# Mutating an antibody Fv against a PDZ domain-containing protein

The starting design is an antibody Fv that sits against a PDZ domain-containing protein from Dorylaimia, mainly through its VH loops. All structures and outcomes here are computed, so each change in binding is a prediction and not a measurement.

Target sequence, possibly a single domain of the protein: MSTTETVTVRMSRSDPSTIWGFRLHGGKEFSTPLVISKVTERSLSERAGLKEGDQVVSISGRSAASMFHKEAQEAIFACGDNVELVVQRY

Starting design: VH: DVQLQESGPGLVKPSQSLSLTCTVTGYSSTISVDINWIRQFPGNKLEWMGYIDVFLTIDYNPSLKSRISITRDTSKNQFFLQLNSVTTEDTATYYCAIIYYKDNYWGQGTLVTVSA VL: DIVLTQSPTIMSVSPGEKVTLTCSASSSKVGSQMYWYQQKPGSSPKVWIYSTSNLASGVPARFSGSGSGTSYSLTISSMEAEDAASYFCLQETISSLTFGGGTKLELK

Co-folded model of the target and the binder:
Amino acid sequence: MSTTETVTVRMSRSDPSTIWGFRLHGGKEFSTPLVISKVTERSLSERAGLKEGDQVVSISGRSAASMFHKEAQEAIFACGDNVELVVQRY
Amino acid sequence: DVQLQESGPGLVKPSQSLSLTCTVTGYSSTISVDINWIRQFPGNKLEWMGYIDVFLTIDYNPSLKSRISITRDTSKNQFFLQLNSVTTEDTATYYCAIIYYKDNYWGQGTLVTVSA
Amino acid sequence: DIVLTQSPTIMSVSPGEKVTLTCSASSSKVGSQMYWYQQKPGSSPKVWIYSTSNLASGVPARFSGSGSGTSYSLTISSMEAEDAASYFCLQETISSLTFGGGTKLELK
């Protein structure tokens, strides 16, 4: 029996040119979960506690469970400078 | 309908920098376009150089990390490659490409010759 | 560092023969994607197979892909003249891409 932890990660930036420091992988068109595949060292994402392998379940209040990969990218872009990710972590 | 076009100087002198531009057209959402830079040497070996995504997250080939820079202009759907301190071993055809499952589009490539 | 090995470097095949091109990875990584590209002289590489076994649009049904772990193959059930080209495998991991050295497939 595996256990999961739900983690809420909140990030803010003052400048659109500042990277968040994560990469997404997967999505509905590929029949795989939407997961965080990279967290850049010393980035906003690392400091906010995001980790590789985190499965994204919500993007700023919007369910990500059945998002296409491109939808998830667009949803994060639409958040502007304040992003909230809810993830499941094993 | 997606098209990628590489442009830049075809001849660069040793020790100088190589600078290329990739322009992407025909893609309906510019925020979803993630670009790889790839080169092909004489003798046909392919080498992935690096990747930049819509969020400016970048990965570089470790062998190039000390002298490569990849950037983008999101407003113009343009992507830039700079390779510093080139030698004749950097002579290659340079491609920009979208590589994500079935979304697989390559430019025609541009030959860059490094010669004195 | 993952290394993709394609052998042989050159393969000569008669029309109608079955062709199997191989791609061996030095290690396997969960979540990676395997691609095959066909390239003819004067042209950029074209995706032929993605996700190990899915044929790209327009690829003839005589082509197939298979593999898992560290061993992958591209098969042509019956060689045709238009299949003469160089074939490259590509492994996409979460943070990098690695190409094989290629196999040049020639018509005998």

Numbering is sequential along each chain, with no antibody scheme. Binder residues are marked VH or VL, and unmarked residues belong to the target.

CDR-H2 supplies much of the interface. VH Phe55 rests on the target's helical Gln73, Ile76 and Phe77, VH Leu56 covers Ile19, and VH Tyr51 lies against Arg23. Along the target's strands, VH Thr57 hydrogen bonds to the Phe22 backbone, the VH Ile58 backbone bonds to Lys38, and VH Asp59 forms salt bridges with Arg23 and Lys38.

In CDR-H1, VH Tyr27 hydrogen bonds to Lys70 and VH Ile31 meets Glu74 and Phe77. In CDR-H3, VH Tyr100 touches Phe30 and His69, VH Tyr101 touches Phe30, and VH Asp103 pairs with Lys70. VL Ile94, in CDR-L3, leans on Ser37. This design is the first baseline, and a mutant replaces the baseline only by improving on it.

Mutant 1. VH p.Asp34Asn gives a predicted loss. The aspartate, in CDR-H1, only grazes target Gln73, yet with the neutral amide the binder cannot be placed with confidence. The charge may matter, but so faint a contact does not explain the result.

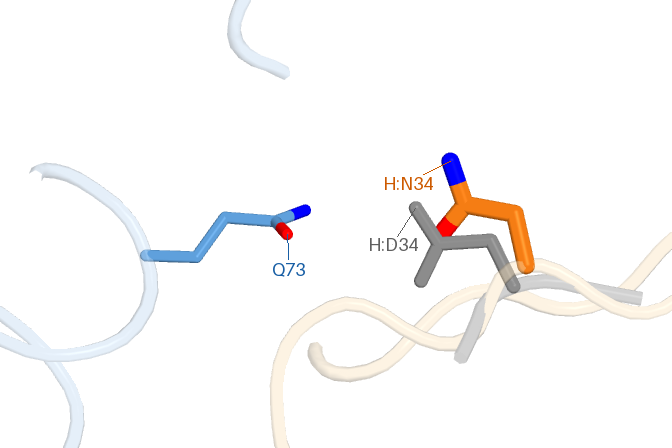
VH p.Asp34Asn near target Gln73, with the old side chain gray, the new one orange and the target blue. Each close-up shows one of several predicted models, with close polar atoms joined by dashes; the text counts only contacts that most of the models share.

Mutant 2. With VH p.Leu56Ile, VH p.Asp59Leu and VH p.Tyr101Glu, predicted binding is much weaker. No reliable pose emerges. The original residues contact target Ile19, the Arg23 and Lys38 pair, and Phe30, respectively. Leucine cannot replace the aspartate's salt bridges, a plausible cost, though the three effects cannot be separated.

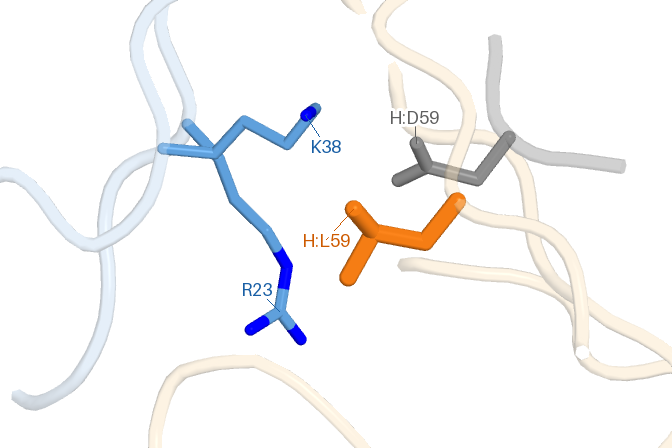
VH p.Asp59Leu with target Arg23 and Lys38.

Mutant 3. VH p.Tyr51Asp with VH p.Tyr101Glu leaves predicted binding about the same. VH Asp51 forms a salt bridge to target Arg23 in place of ring packing, and VH Glu101 lies against Glu29 instead of Phe30. VH Asp53 also pairs with Arg23, VH Asp59 presses against it, and VL Glu92 reaches Phe30. These additions may merely offset the lost aromatic contacts. Neither mutation is kept.

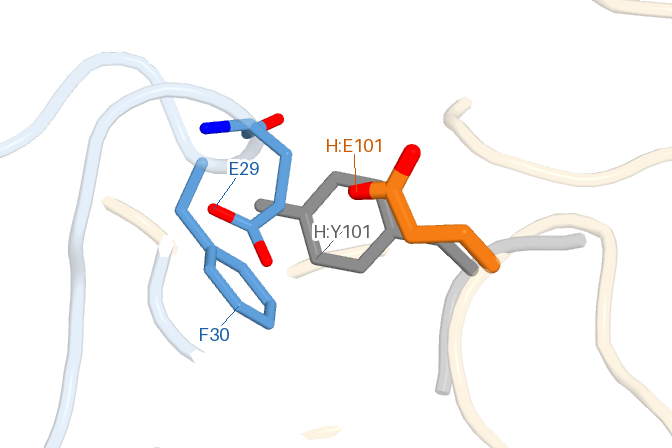
VH p.Tyr101Glu with target Glu29 and Phe30, the old binder laid onto the new pose.

Mutant 4. VH p.Thr57Val is expected to enhance affinity. Replacing the hydroxyl with a methyl removes the hydrogen bond to the target's Phe22 backbone, but valine settles against Phe22, Arg23 and Lys38. VH Asp53 gains a salt bridge to Arg23 and VH Phe55 reaches Leu24, while VH Tyr27 loses its bond to Lys70. Arginine and lysine have long hydrocarbon stems, so a small nonpolar group may suit this spot despite the nearby charges. This mutant becomes the baseline.

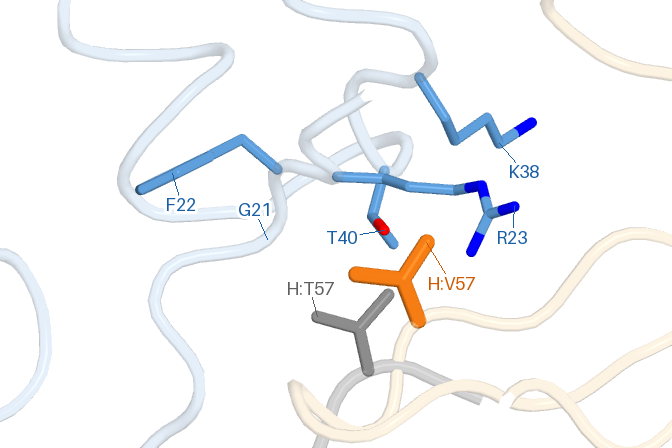
VH p.Thr57Val among target Gly21, Phe22, Arg23, Lys38 and Thr40.

Mutant 5. Combining VH p.Asp53Glu, VH p.Tyr101Val and VL p.Ile94Leu brings a large predicted loss. In the baseline, these positions provide a salt bridge to target Arg23 and packing against Phe30 and Ser37. The mutant has no trustworthy pose, so it is unclear which contact fails.

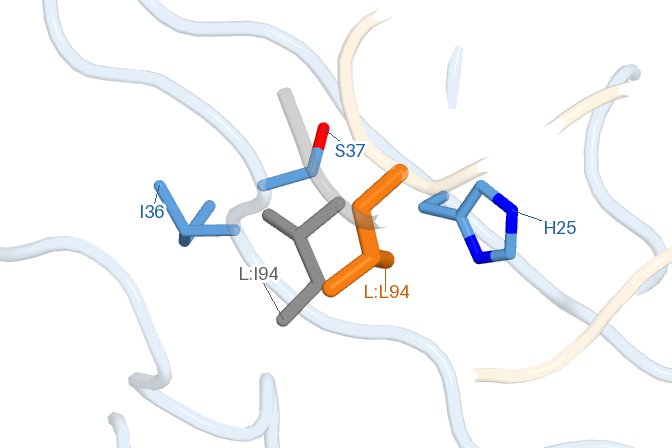
VL p.Ile94Leu with target His25, Ile36 and Ser37.

Mutant 6. VL p.Ile94Lys makes no appreciable difference to the modelled interaction. The side chain trades target Ser37 for His25, and VH Tyr27 recovers its hydrogen bond to Lys70. This site seems to accept a long, charged residue as readily as a branched, nonpolar one. The baseline stands.

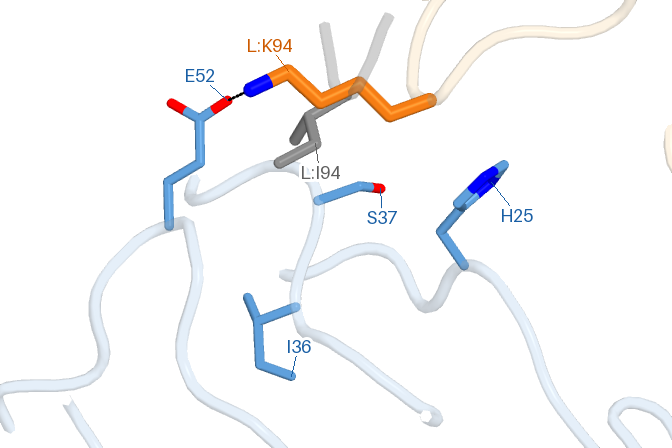
VL p.Ile94Lys with target His25, Ile36, Ser37 and Glu52.

Mutant 7. VH p.Asp53Glu together with VH p.Ile58Tyr is expected to reduce affinity. The glutamate keeps the charge but loses the salt bridge, only brushing target Arg23. The tyrosine, like the isoleucine before it, hardly reaches Lys38. Glutamate's extra methylene may misplace the carboxylate, although neither mutation is tested alone.

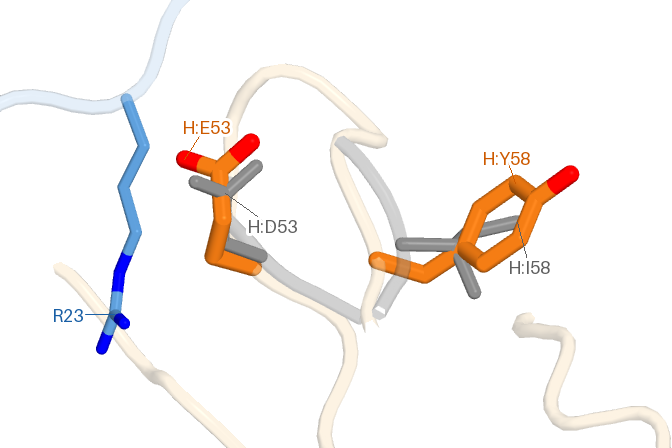
VH p.Asp53Glu and VH p.Ile58Tyr with target Arg23.

Mutant 8. With VH p.Asp53Gln, the modelled interaction gets weaker. The neutral side chain gives up the salt bridge to target Arg23 and instead lies against Gln73, hydrogen bonding to it. The pose shifts, and VH Phe55 comes away from Leu24, Gln73 and Ile76. This suggests that the short aspartate helps hold CDR-H2 where its phenylalanine fits.

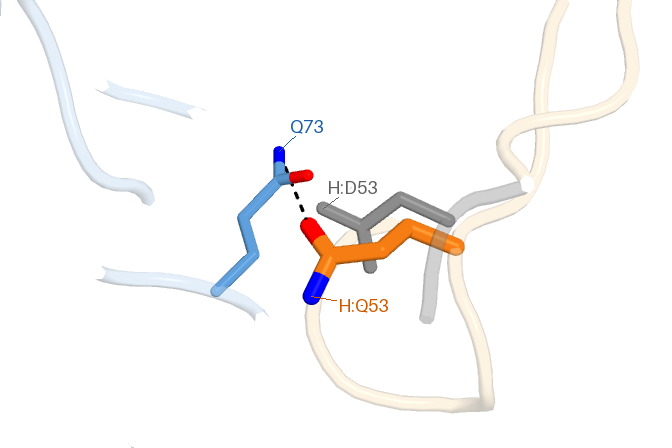
VH p.Asp53Gln with target Gln73, the old binder laid onto the new pose.

Mutant 9. VH p.Phe55Tyr causes a large predicted loss. The baseline ring nestles among target Leu24, Gln73, Ile76 and Phe77, a mostly nonpolar site between strand and helix. Adding just a hydroxyl leaves the complex without a dependable pose. Probably the site lacks either room for that group or a hydrogen bond partner to repay its removal from water.

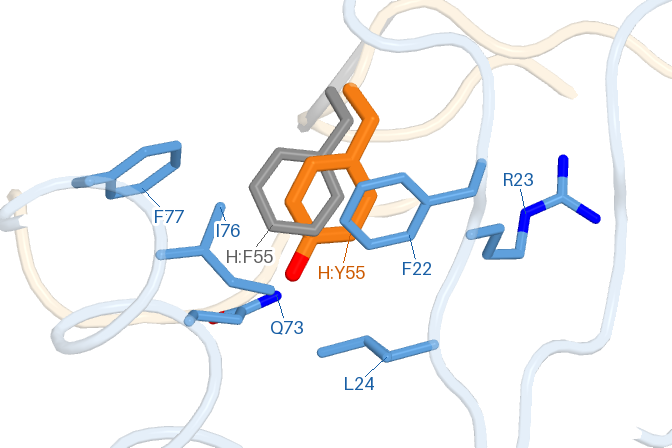
VH p.Phe55Tyr among target Phe22, Leu24, Gln73, Ile76 and Phe77.

Mutant 10. For VH p.Asp59Glu plus VH p.Tyr100Thr, predicted binding is weaker. The glutamate preserves both the packing and the salt bridge with target Lys38. The small threonine, however, loses His69 and finds no lasting partner, and VH Val57 slips off Arg23. The missing ring looks the likelier cause, but the longer acid may contribute.

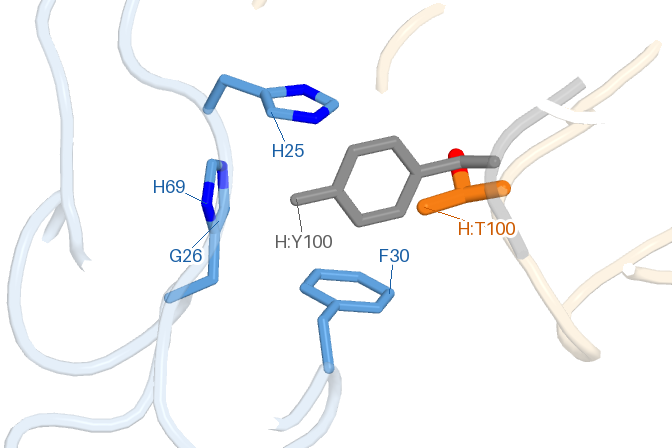
VH p.Tyr100Thr with target His25, Gly26, Phe30 and His69.

Mutant 11. VH p.Tyr101Lys is expected to reduce affinity sharply. The tyrosine rests on target Phe30, whereas the lysine mutant cannot be positioned reliably. Losing the ring is an incomplete explanation, since mutant 3 tolerates glutamate here alongside another mutation. A positive charge may be unwelcome, even with target Glu29 nearby, but the contacts do not show why.

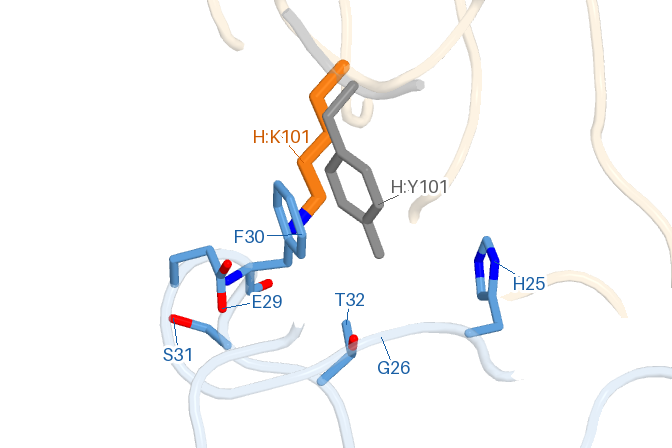
VH p.Tyr101Lys near target His25, Glu29 and Phe30, the mutant laid onto the earlier design's pose.

Mutant 12. VH p.Asp53Trp, VH p.Tyr100Phe and VL p.Ile94Tyr together make the modelled interaction far weaker. The replaced residues engage target Arg23, His69 and Ser37, and no convincing pose remains. Bulky, neutral tryptophan cannot keep the salt bridge, which fits the other losses involving VH Asp53, though it cannot be blamed alone.

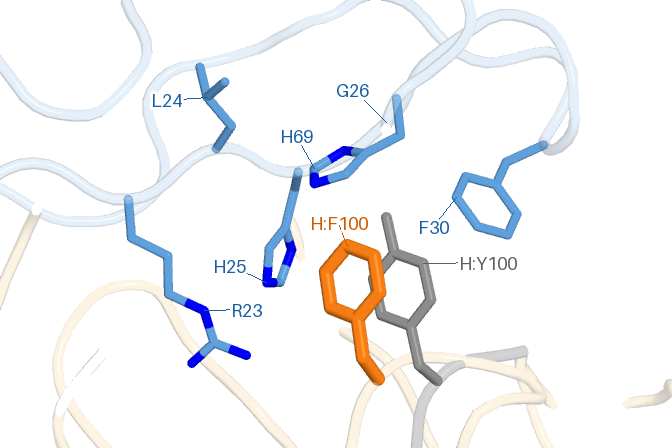
VH p.Tyr100Phe near target Arg23, His25, Phe30 and His69.

Mutant 13. VH p.Asp34Glu results in a predicted loss. Where the baseline aspartate scarcely touches target Arg23, the longer glutamate forms a salt bridge, but VH Phe55 loses Leu24. The new ion pair may come at the expense of more valuable packing. Taken with mutant 1, this suggests that both the length and the charge of aspartate matter here.

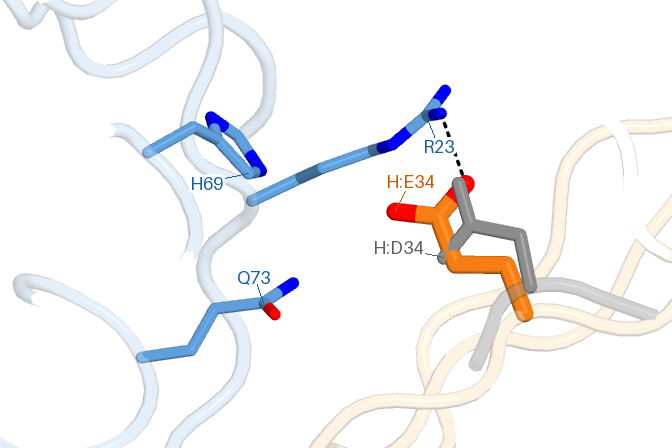
VH p.Asp34Glu with target Arg23, His69 and Gln73, the old binder laid onto the new pose.

Mutant 14. With VH p.Ile58Thr and VH p.Tyr101Leu, predicted binding is stronger. The VH Thr58 backbone hydrogen bonds to target Lys38, which the baseline isoleucine only skims. The leucine keeps Phe30 and adds Glu29, while VL Gln33 gains a hydrogen bond to the Phe30 backbone. An aliphatic side chain apparently can stand in for the ring, although the credit cannot be divided. Both mutations join the baseline.

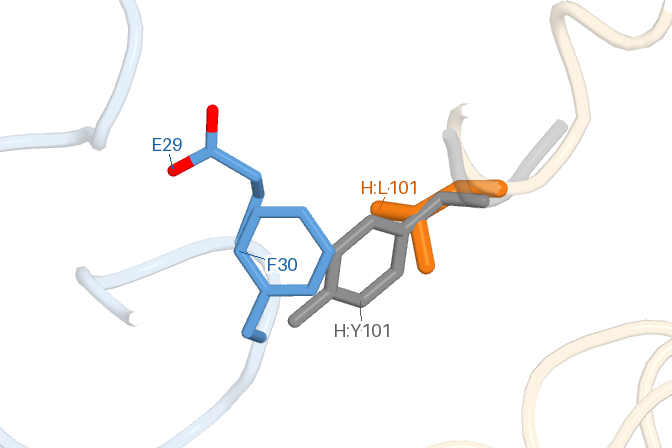
VH p.Tyr101Leu with target Glu29 and Phe30, the old binder laid onto the new pose.

Mutant 15. VH p.Val33Tyr gives a predicted gain. The valine in CDR-H1 has no consistent target contact, while the larger tyrosine lies against Lys70 on the helix. The VH Ser32 backbone also gains a hydrogen bond to Lys70, and VH Asp103 loses its salt bridge there. Ring packing and the backbone bond seem to outweigh that ion pair. The mutation is carried forward.

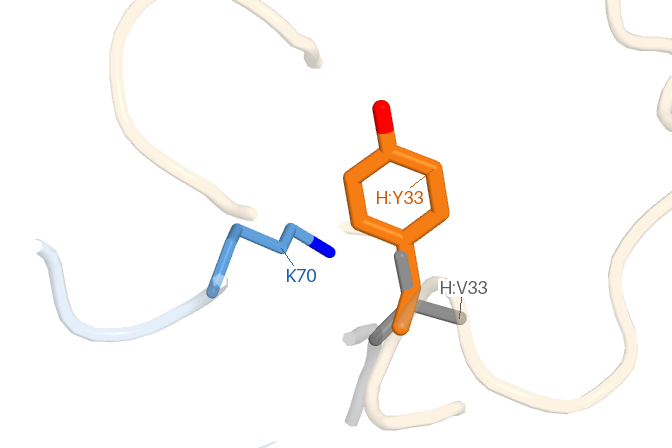
VH p.Val33Tyr with target Lys70.

Mutant 16. VL p.Ile94Lys, now on the updated baseline, leaves expected affinity essentially unchanged. The isoleucine already touches target His25 and Ser37. Lysine keeps both and adds a hydrogen bond from its backbone to Ser37, which may only replace a bond to water. The baseline stays as it is.

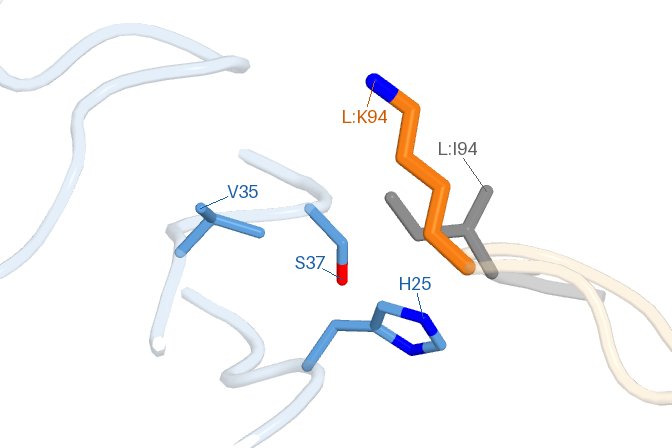
VL p.Ile94Lys with target His25, Val35 and Ser37.

Mutant 17. With VH p.Thr30Lys, VH p.Val54Ala and VL p.Ile94Lys, the modelled interaction gets stronger. VH Lys30 just reaches target Phe77, where threonine has no steady contact. VH Ala54 only brushes Gln73 and Phe77, which the valine presses against, and VL Lys94 keeps His25 but not Ser37. The VH Ser32 backbone gains a hydrogen bond to Gln73. Since the VL mutation alone is neutral, the VH mutations probably contribute, perhaps by letting the loops settle against the helix, but the contacts give no clear explanation. All three are kept.

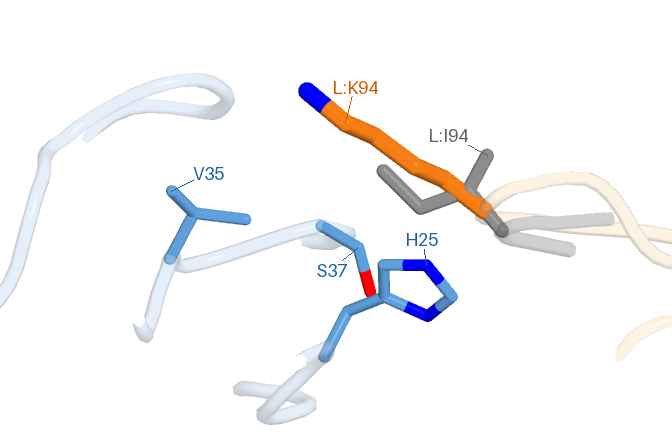
VL p.Ile94Lys beside target His25, Val35 and Ser37.

Mutant 17 is the best design overall, with a confidently modelled interface and far stronger predicted binding than the start. It carries p.Thr30Lys, p.Val33Tyr, p.Val54Ala, p.Thr57Val, p.Ile58Thr and p.Tyr101Leu in VH, and p.Ile94Lys in VL.

Final design: VH: DVQLQESGPGLVKPSQSLSLTCTVTGYSSKISYDINWIRQFPGNKLEWMGYIDAFLVTDYNPSLKSRISITRDTSKNQFFLQLNSVTTEDTATYYCAIIYLKDNYWGQGTLVTVSA VL: DIVLTQSPTIMSVSPGEKVTLTCSASSSKVGSQMYWYQQKPGSSPKVWIYSTSNLASGVPARFSGSGSGTSYSLTISSMEAEDAASYFCLQETKSSLTFGGGTKLELK

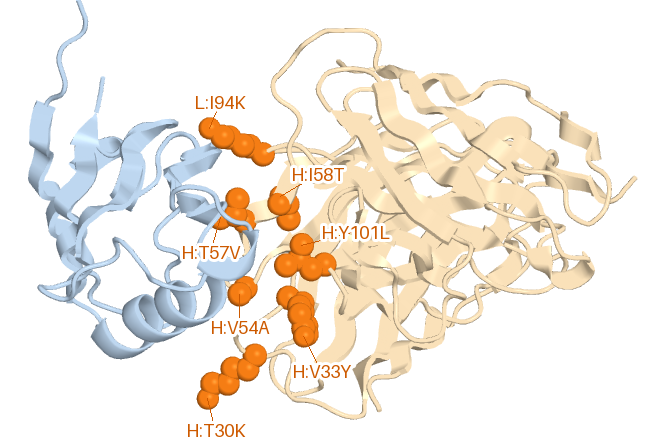
The whole final complex, with the target pale blue, the binder pale orange and side chains that differ from the start as orange spheres.

For this target, the predictions favor a closely fitted, nonpolar center in CDR-H2. VH Phe55 sits among target Phe22, Leu24, Gln73, Ile76 and Phe77, VH Leu56 covers Ile19, and VH Val57 lies against Gly21, Phe22, Arg23 and Lys38. Around that center they favor acids facing the target's basic residues: short VH Asp34 and VH Asp53 for Arg23, and VH Asp59 for Lys38, which the VH Thr58 backbone also holds.

Farther out, the favored residues offer broad packing surfaces: VH Tyr33 against Lys70, VH Tyr100 against Glu29, Phe30 and Lys70, and VH Leu101 against Glu29 and Phe30. VL position 94 accepts isoleucine or lysine. Among the retained mutations, only VH p.Thr57Val and VH p.Val33Tyr show a predicted gain in isolation.

The predictions argue against a hydroxyl on VH Phe55, lysine at VH position 101, and lengthening or neutralizing VH Asp34. They also disfavor neutralizing VH Asp53 and, less certainly, lengthening it or shrinking VH Tyr100. An added hydrogen bond or salt bridge is not favored when it comes with a poorer fit for the central phenylalanine.